# A nanobody against a lipoyl-binding domain

The target is a lipoyl-binding domain-containing protein from Pseudomonadota.

Target sequence: MSEIRIPEDCWDDDSEGAISTWYFDDGDKVESGDVVCEVMNEKVSTEITAPASGLLKIAVPAETPVKKGAVIASVSS

Starting nanobody, numbered sequentially like the target: EVQLLESGGGLVQPGGSLRLSCAASGFIFSDYSMYWVRQAPGKGPEWVSTIFADEGSTYYADSVKGRFTISRDNSKNTLYLQMNSLRAEDTAVYYCAKNPEGSPGLRRLYRGQGTLVTVSS

Computed backbone of the complex, before any changes:
Amino acid sequence: MSEIRIPEDCWDDDSEGAISTWYFDDGDKVESGDVVCEVMNEKVSTEITAPASGLLKIAVPAETPVKKGAVIASVSS
Amino acid sequence: EVQLLESGGGLVQPGGSLRLSCAASGFIFSDYSMYWVRQAPGKGPEWVSTIFADEGSTYYADSVKGRFTISRDNSKNTLYLQMNSLRAEDTAVYYCAKNPEGSPGLRRLYRGQGTLVTVSS
């Protein structure tokens, strides 16, 4: 199992952002390196990739506030 | 058709407890991860907690960790949220939600009509 976190360096301040979209459904198979979601604050948008291959398990839904460093999903092999 | 019906909300004093329930129908409940989302007056929605379909994994927003417990009973098609040590800032309409089925792309949660929790002295 590998956790997916919003990187600490996604944007420069401590503001909250949101996951703008998930590109896969909860339970979908993903491959290492697949873009699984996009996160953004008011200025910056960043694509997040899967760290490993396996089943994507989504913890945090789109369009809700998130902070940098938060666990948003995991990949279970 | 998918139906999610939340219940258990009410007025409670700070420090009190409530247990919310969500009755689910119209889909295979055990196949889906389930979510609690809340919305305080005048604010946008806030993710509260997630329980994965495999029953082993739960996640919580930092604001509720240690106070709230998500659980599910697949034999009753019911999702629960045990809320302890309630605070005024927990006042919100609480929604039970699921991920929709679909192809890759945009995802929106299906949610119920919500149940109001008011924490006030």

All structures and outcomes here come from computation, not from laboratory measurement.

## The aromatic residues of CDR1 and CDR2

The first variant, Y35→R, replaces a CDR1 tyrosine that hydrogen-bonds to the backbone of target I58 and rests against P61. The calculation strongly disfavors it relative to the parent sequence, meaning the best design so far. No reliable binding mode emerges, perhaps because a flexible, charged side chain suits this patch of backbone and proline poorly.

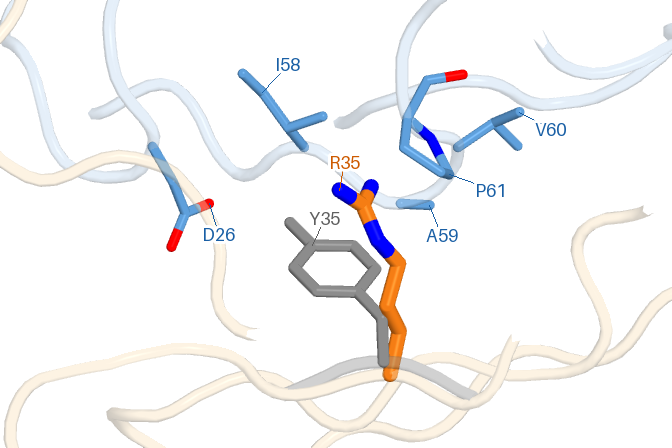
Y35→R is laid onto the parent's pose near target I58 and P61, with the old side chain gray, the new one orange and target residues blue. The close-ups each come from a single predicted structure, whose polar contacts are dashed; the text follows the consensus of the predictions, so the two can differ.

F52→E + Y59→V changes two CDR2 rings: F52 lies across target K57, I58 and A59, and Y59 covers target A59 and V71. This pair is heavily disfavored, and the nanobody cannot be placed with confidence. Lost nonpolar contact is a likely cause, though the two mutations cannot be separated here.

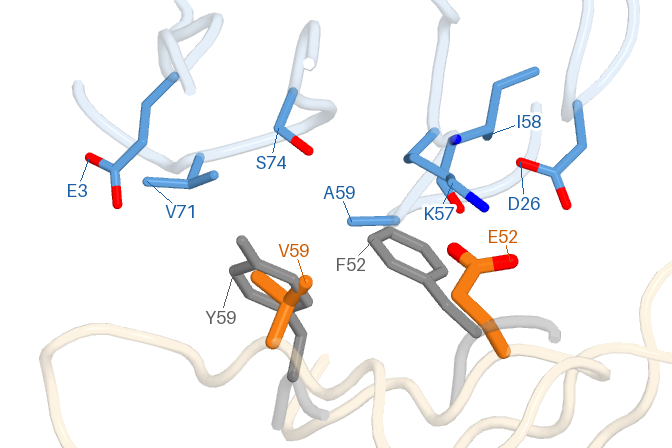
F52→E + Y59→V is shown with target K57, I58, A59 and V71.

F52→R alters only the ring over target K57 to A59. It too is strongly disfavored, leaving the complex uncertain. Arginine probably fits this surface less well than a phenyl ring, and it would bring positive charge close to K57.

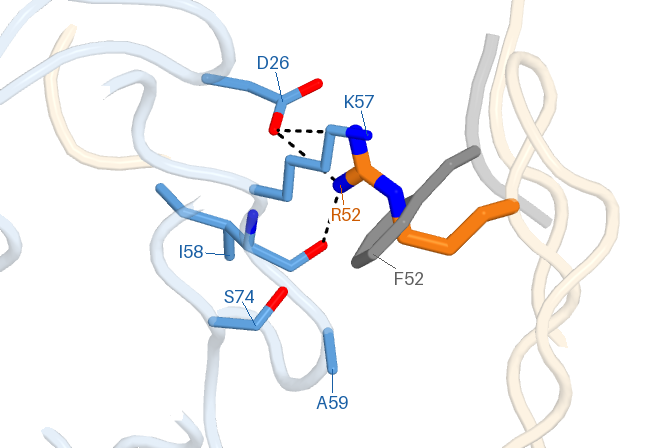
F52→R appears beside target K57, I58 and A59.

## CDR3 and the aromatic patch

R107→G removes a CDR3 side chain that lies against target D25 and forms a salt bridge with it. The calculation favors this variant, which becomes the parent sequence. G107 only grazes target E63, but the nanobody shifts: its P104 gains contact with target I58 and a backbone hydrogen bond to A62, while its W47 and L109 lose their packing against target A59 and P61, respectively. Glycine may let the loop settle in a way that outweighs the salt bridge.

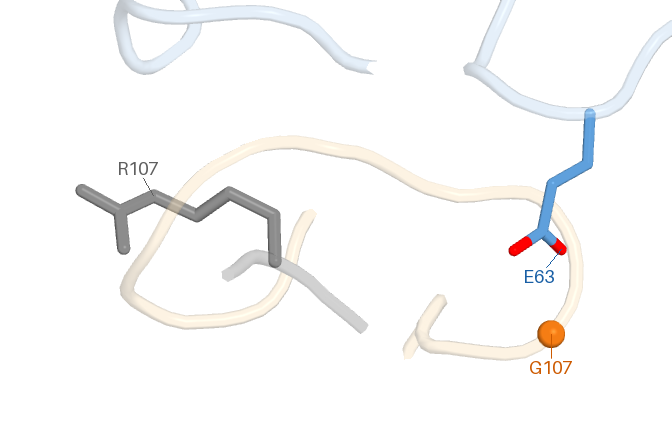
R107→G is shown near target E63, with the old binder laid onto the new pose.

Y59→N puts a short amide in place of the ring covering target A59 and V71. The result is disfavored by a wide margin, with no dependable docking. Asparagine is plausibly too short and polar to cover these nonpolar residues.

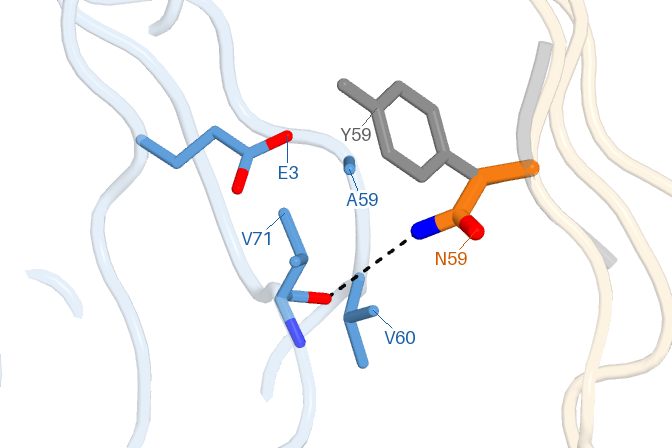
Y59→N is drawn with target E3, A59 and V71.

P104→G replaces a CDR3 proline that touches target W22 and I58 and shares a backbone hydrogen bond with A62. The calculation is essentially indifferent, so the parent sequence stays. The glycine backbone bonds to target D25 instead, and binder N99 loses its hydrogen bond to target D26. The loop seems to have several comparable arrangements.

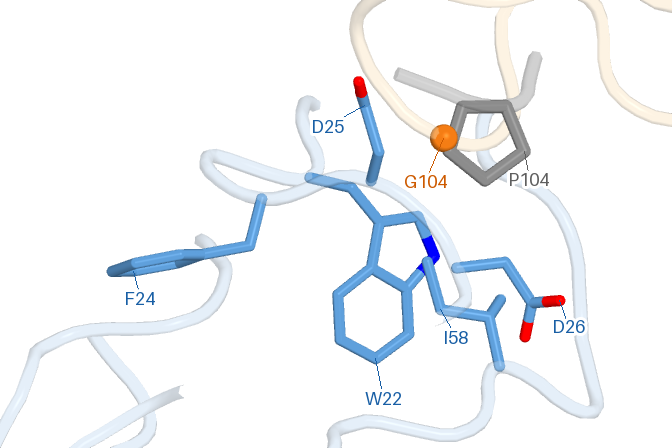
P104→G appears with target W22, D25 and I58.

Y35→D exchanges the tyrosine that meets the target's I58 backbone and P61 for a small acid. It is strongly disfavored, and no convincing complex forms in the model. Aspartate probably cannot reach that backbone, and target D26 may repel it.

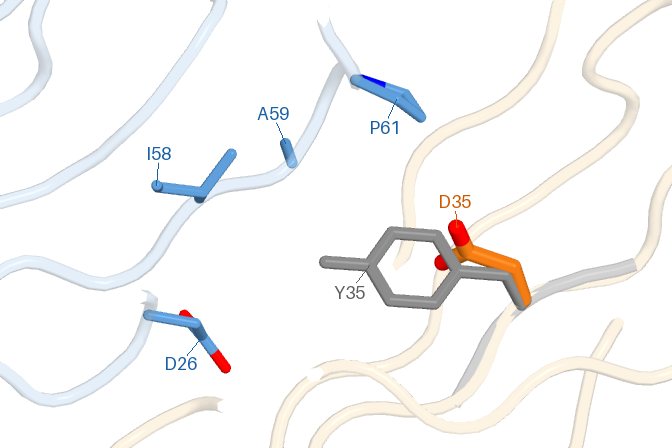
Y35→D is laid onto the parent's pose near target D26, I58 and P61.

## Around target K57 and D26

In F52→M + G102→Q, the original phenylalanine spans target K57 to A59, while the CDR3 glycine just brushes target D25. The calculation disfavors the pair. Both new residues keep the same partners, but binder S33 loses its hydrogen bond to target D26. Methionine may support the interface less well than a rigid ring, although the glutamine could also be responsible.

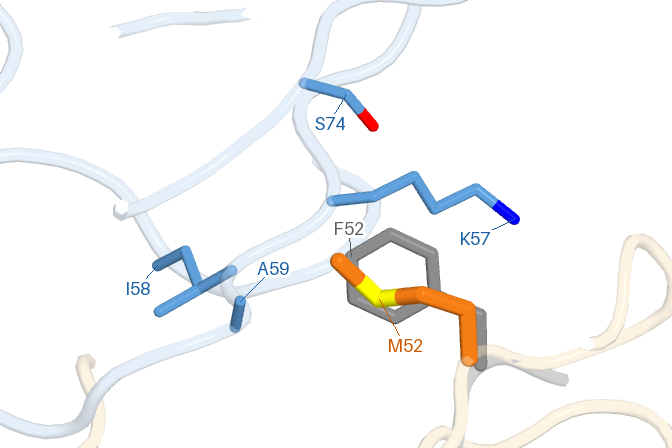
F52→M is shown against target K57, I58 and A59.

E55→D + N99→L changes a CDR2 glutamate with no lasting target contact and a CDR3 asparagine that hydrogen-bonds to target D26. This variant is favored, and both mutations are carried forward. D55 forms a salt bridge with target K57, and L99 lies against target D26 and I58.

As the nanobody shifts, its W47 regains packing with target A59, its D54 presses against K57, and its Y59 hydrogen-bonds to E3. Binder Y35, S103 and P104 lose contacts with target P61, D25 and I58, respectively. Better charge pairing and added nonpolar contact could each contribute.

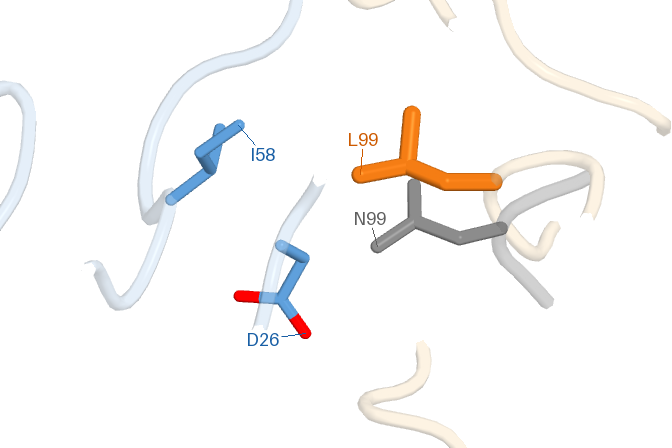
N99→L is drawn beside target D26 and I58.

F52→L + L109→M alters the ring over target K57 to A59 and a CDR3 leucine that, in this parent sequence, touches target P61. The combination is disfavored. L52 reaches only K57, and M109 has no stable partner. The pose moves, costing binder W47 its contacts with target A59 and binder D55 its salt bridge. New contacts from binder D54, P104 and L106 to target S76, W22 and A62 apparently do not compensate.

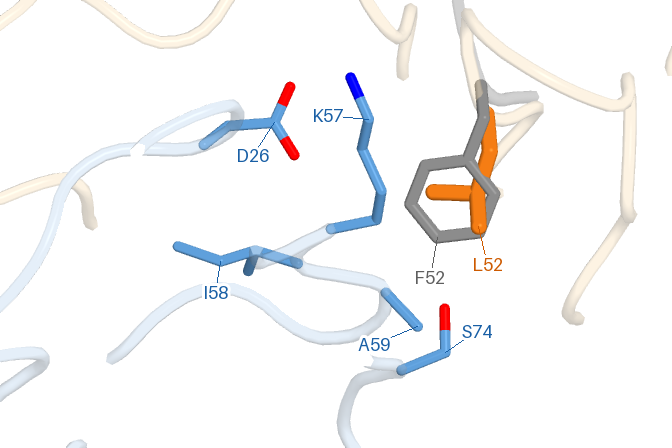
F52→L appears with target K57, I58 and A59.

## CDR3 and target T21 to D25

P100→L replaces a CDR3 proline that has no persistent contact with the target. The calculation favors it, and it joins the parent sequence. L100 itself scarcely reaches target D25, but binder L106 now nestles against target W22, Y23 and D25. The benefit is probably indirect, with the removal of proline's backbone constraint letting the loop rearrange.

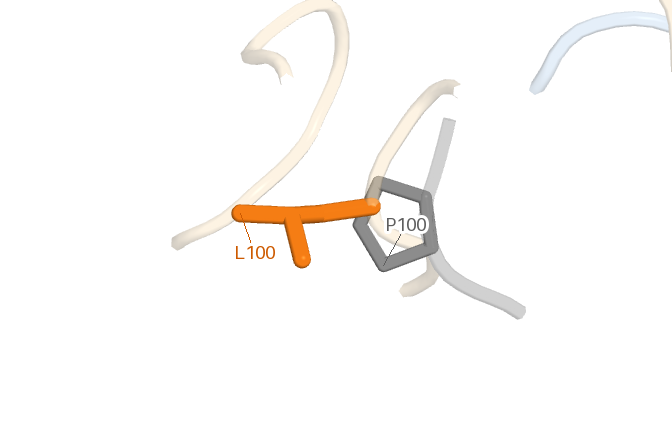
P100→L is shown with no target residue close enough to draw.

Y59→R + L106→Y changes the tyrosine that bonds to target E3 and covers E3, A59 and V71, along with the leucine against target W22, Y23 and D25. The variant is neither favored nor disfavored and is not retained. R59 keeps only A59, Y106 adds target F24, and binder L99 loses contact with target D26. A gain at one site may offset a loss at the other, or arginine's long chain may partly substitute for the ring.

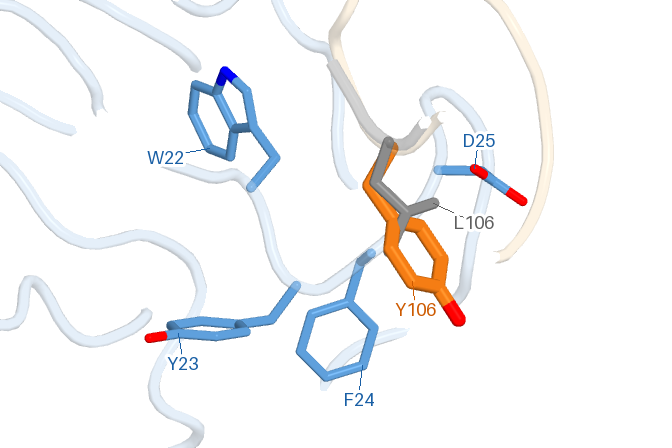
L106→Y is drawn with target W22, Y23, F24 and D25.

P104→T replaces a proline that by now has no steady partner on the target. It is favored by the calculation and carried forward. Threonine finds no steady partner either, but binder L106 trades its earlier packing for contact with target T21 and a backbone-to-backbone hydrogen bond with W22. A changed loop shape is the likely explanation. Merely removing proline may not suffice, since glycine was neutral here in an earlier parent sequence.

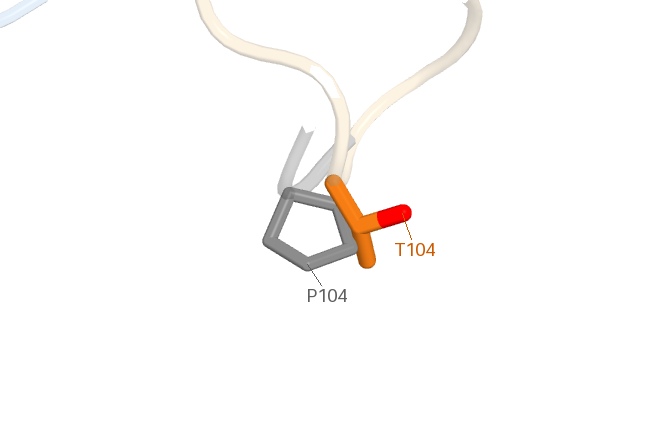
P104→T is shown without target residues, as none lies near enough.

## Along target K57 to E63

F52→W + R108→K enlarges the ring over target K57 to A59 and replaces a CDR3 arginine resting on target E63. The calculation strongly disfavors the pair. W52 keeps its neighbors and adds a hydrogen bond to the I58 backbone, K108 gains a salt bridge with E63, and binder S57 bonds to target K57. Binder Y59 loses its bond to target E3, but the contacts do not explain so large a penalty.

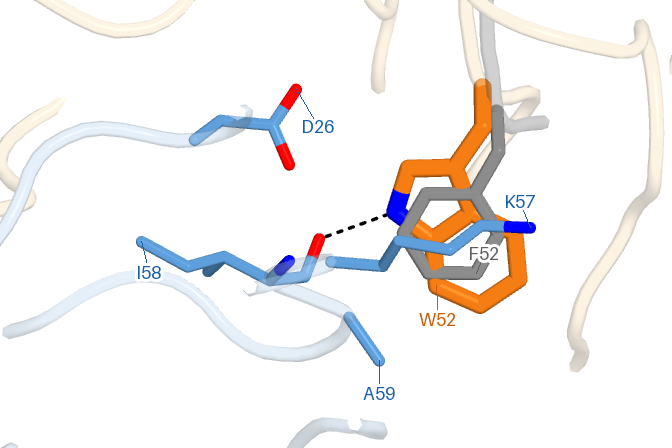
F52→W appears beside target K57, I58 and A59.

T50→I + F52→W combines the same ring change with replacement of a CDR2 threonine that touches target A59 and bonds to its backbone. This variant is also heavily disfavored. W52 again bonds to I58, but I50 only skims target I58 and A59. Binder W47 loses its hold on A59 and binder D54 its packing against K57, while binder Y35 gains contacts with A59 and P61. Tryptophan is common to both variants, suggesting that it is too bulky, though it is never tested alone and the lost threonine hydroxyl may matter too.

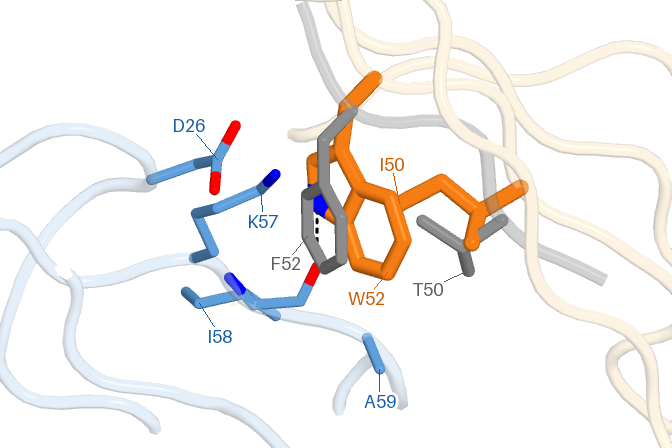
T50→I + F52→W is shown with target K57, I58 and A59.

Y35→M removes the hydroxyl-bearing ring that bonds to the backbone of target I58. It is disfavored, though less severely than the charged replacements were. M35 touches target P61 but lacks the hydrogen bond, and binder L106 loses contact with target T21. The site seems to prefer an uncharged side chain, ideally one that can donate a hydrogen bond at tyrosine's reach.

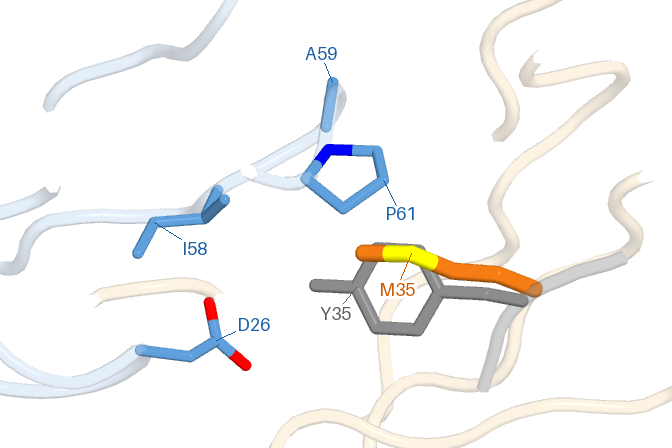
Y35→M is drawn near target I58 and P61.

D54→Q neutralizes a CDR2 aspartate that lies against target K57 in a salt bridge. The calculation shows no clear preference, and the parent sequence stands. Q54 still touches K57, binder S57 gains a hydrogen bond to it, and binder E101 comes up against the like-charged target D25. With binder D55 next door, this salt bridge may be dispensable.

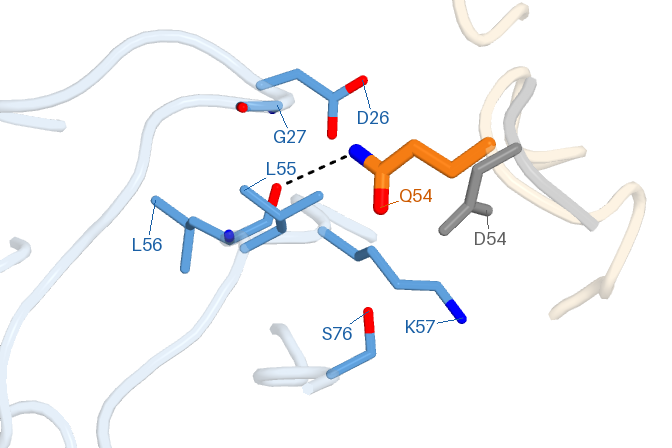
D54→Q appears with target K57 and S76.

## What the target wants from a binder

The best design overall carries E55→D + N99→L + P100→L + P104→T + R107→G. The calculation favors it greatly over the start, and its interface is predicted with confidence.

Final sequence: EVQLLESGGGLVQPGGSLRLSCAASGFIFSDYSMYWVRQAPGKGPEWVSTIFADDGSTYYADSVKGRFTISRDNSKNTLYLQMNSLRAEDTAVYYCAKLLEGSTGLGRLYRGQGTLVTVSS

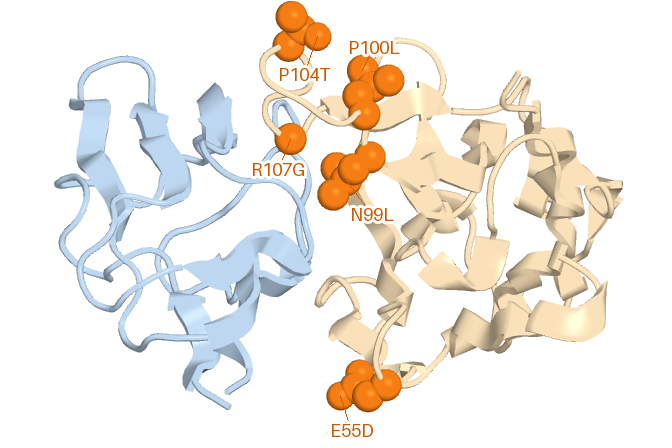
The whole final complex is shown with the target pale blue, the binder pale orange and side chains that differ from the start as orange spheres.

The predictions favor a binder that covers target K57 to P61 while hydrogen-bonding to its exposed backbone. Binder Y35 bonds to I58, framework W47 and T50 bond to A59, and F52 and Y59 supply flat packing surfaces. Tyrosine is preferred at binder position 35, phenylalanine fares best among the variants at 52, and 59 appears to need enough length to cover target A59.

Around this core, the favored design places aspartates near target K57, binder S33 in a hydrogen bond with target D26, and binder L99 against D26 and I58. In CDR3, shape seems to count for more than charge: L100, T104 and G107 accompany a loop whose backbone bonds to target W22, D25 and A62.

The predictions argue against charge at binder positions 35 and 52, a short polar residue at 59 and, less certainly, any resizing of the ring at 52. An extra salt bridge or hydrogen bond does not by itself ensure stronger predicted binding.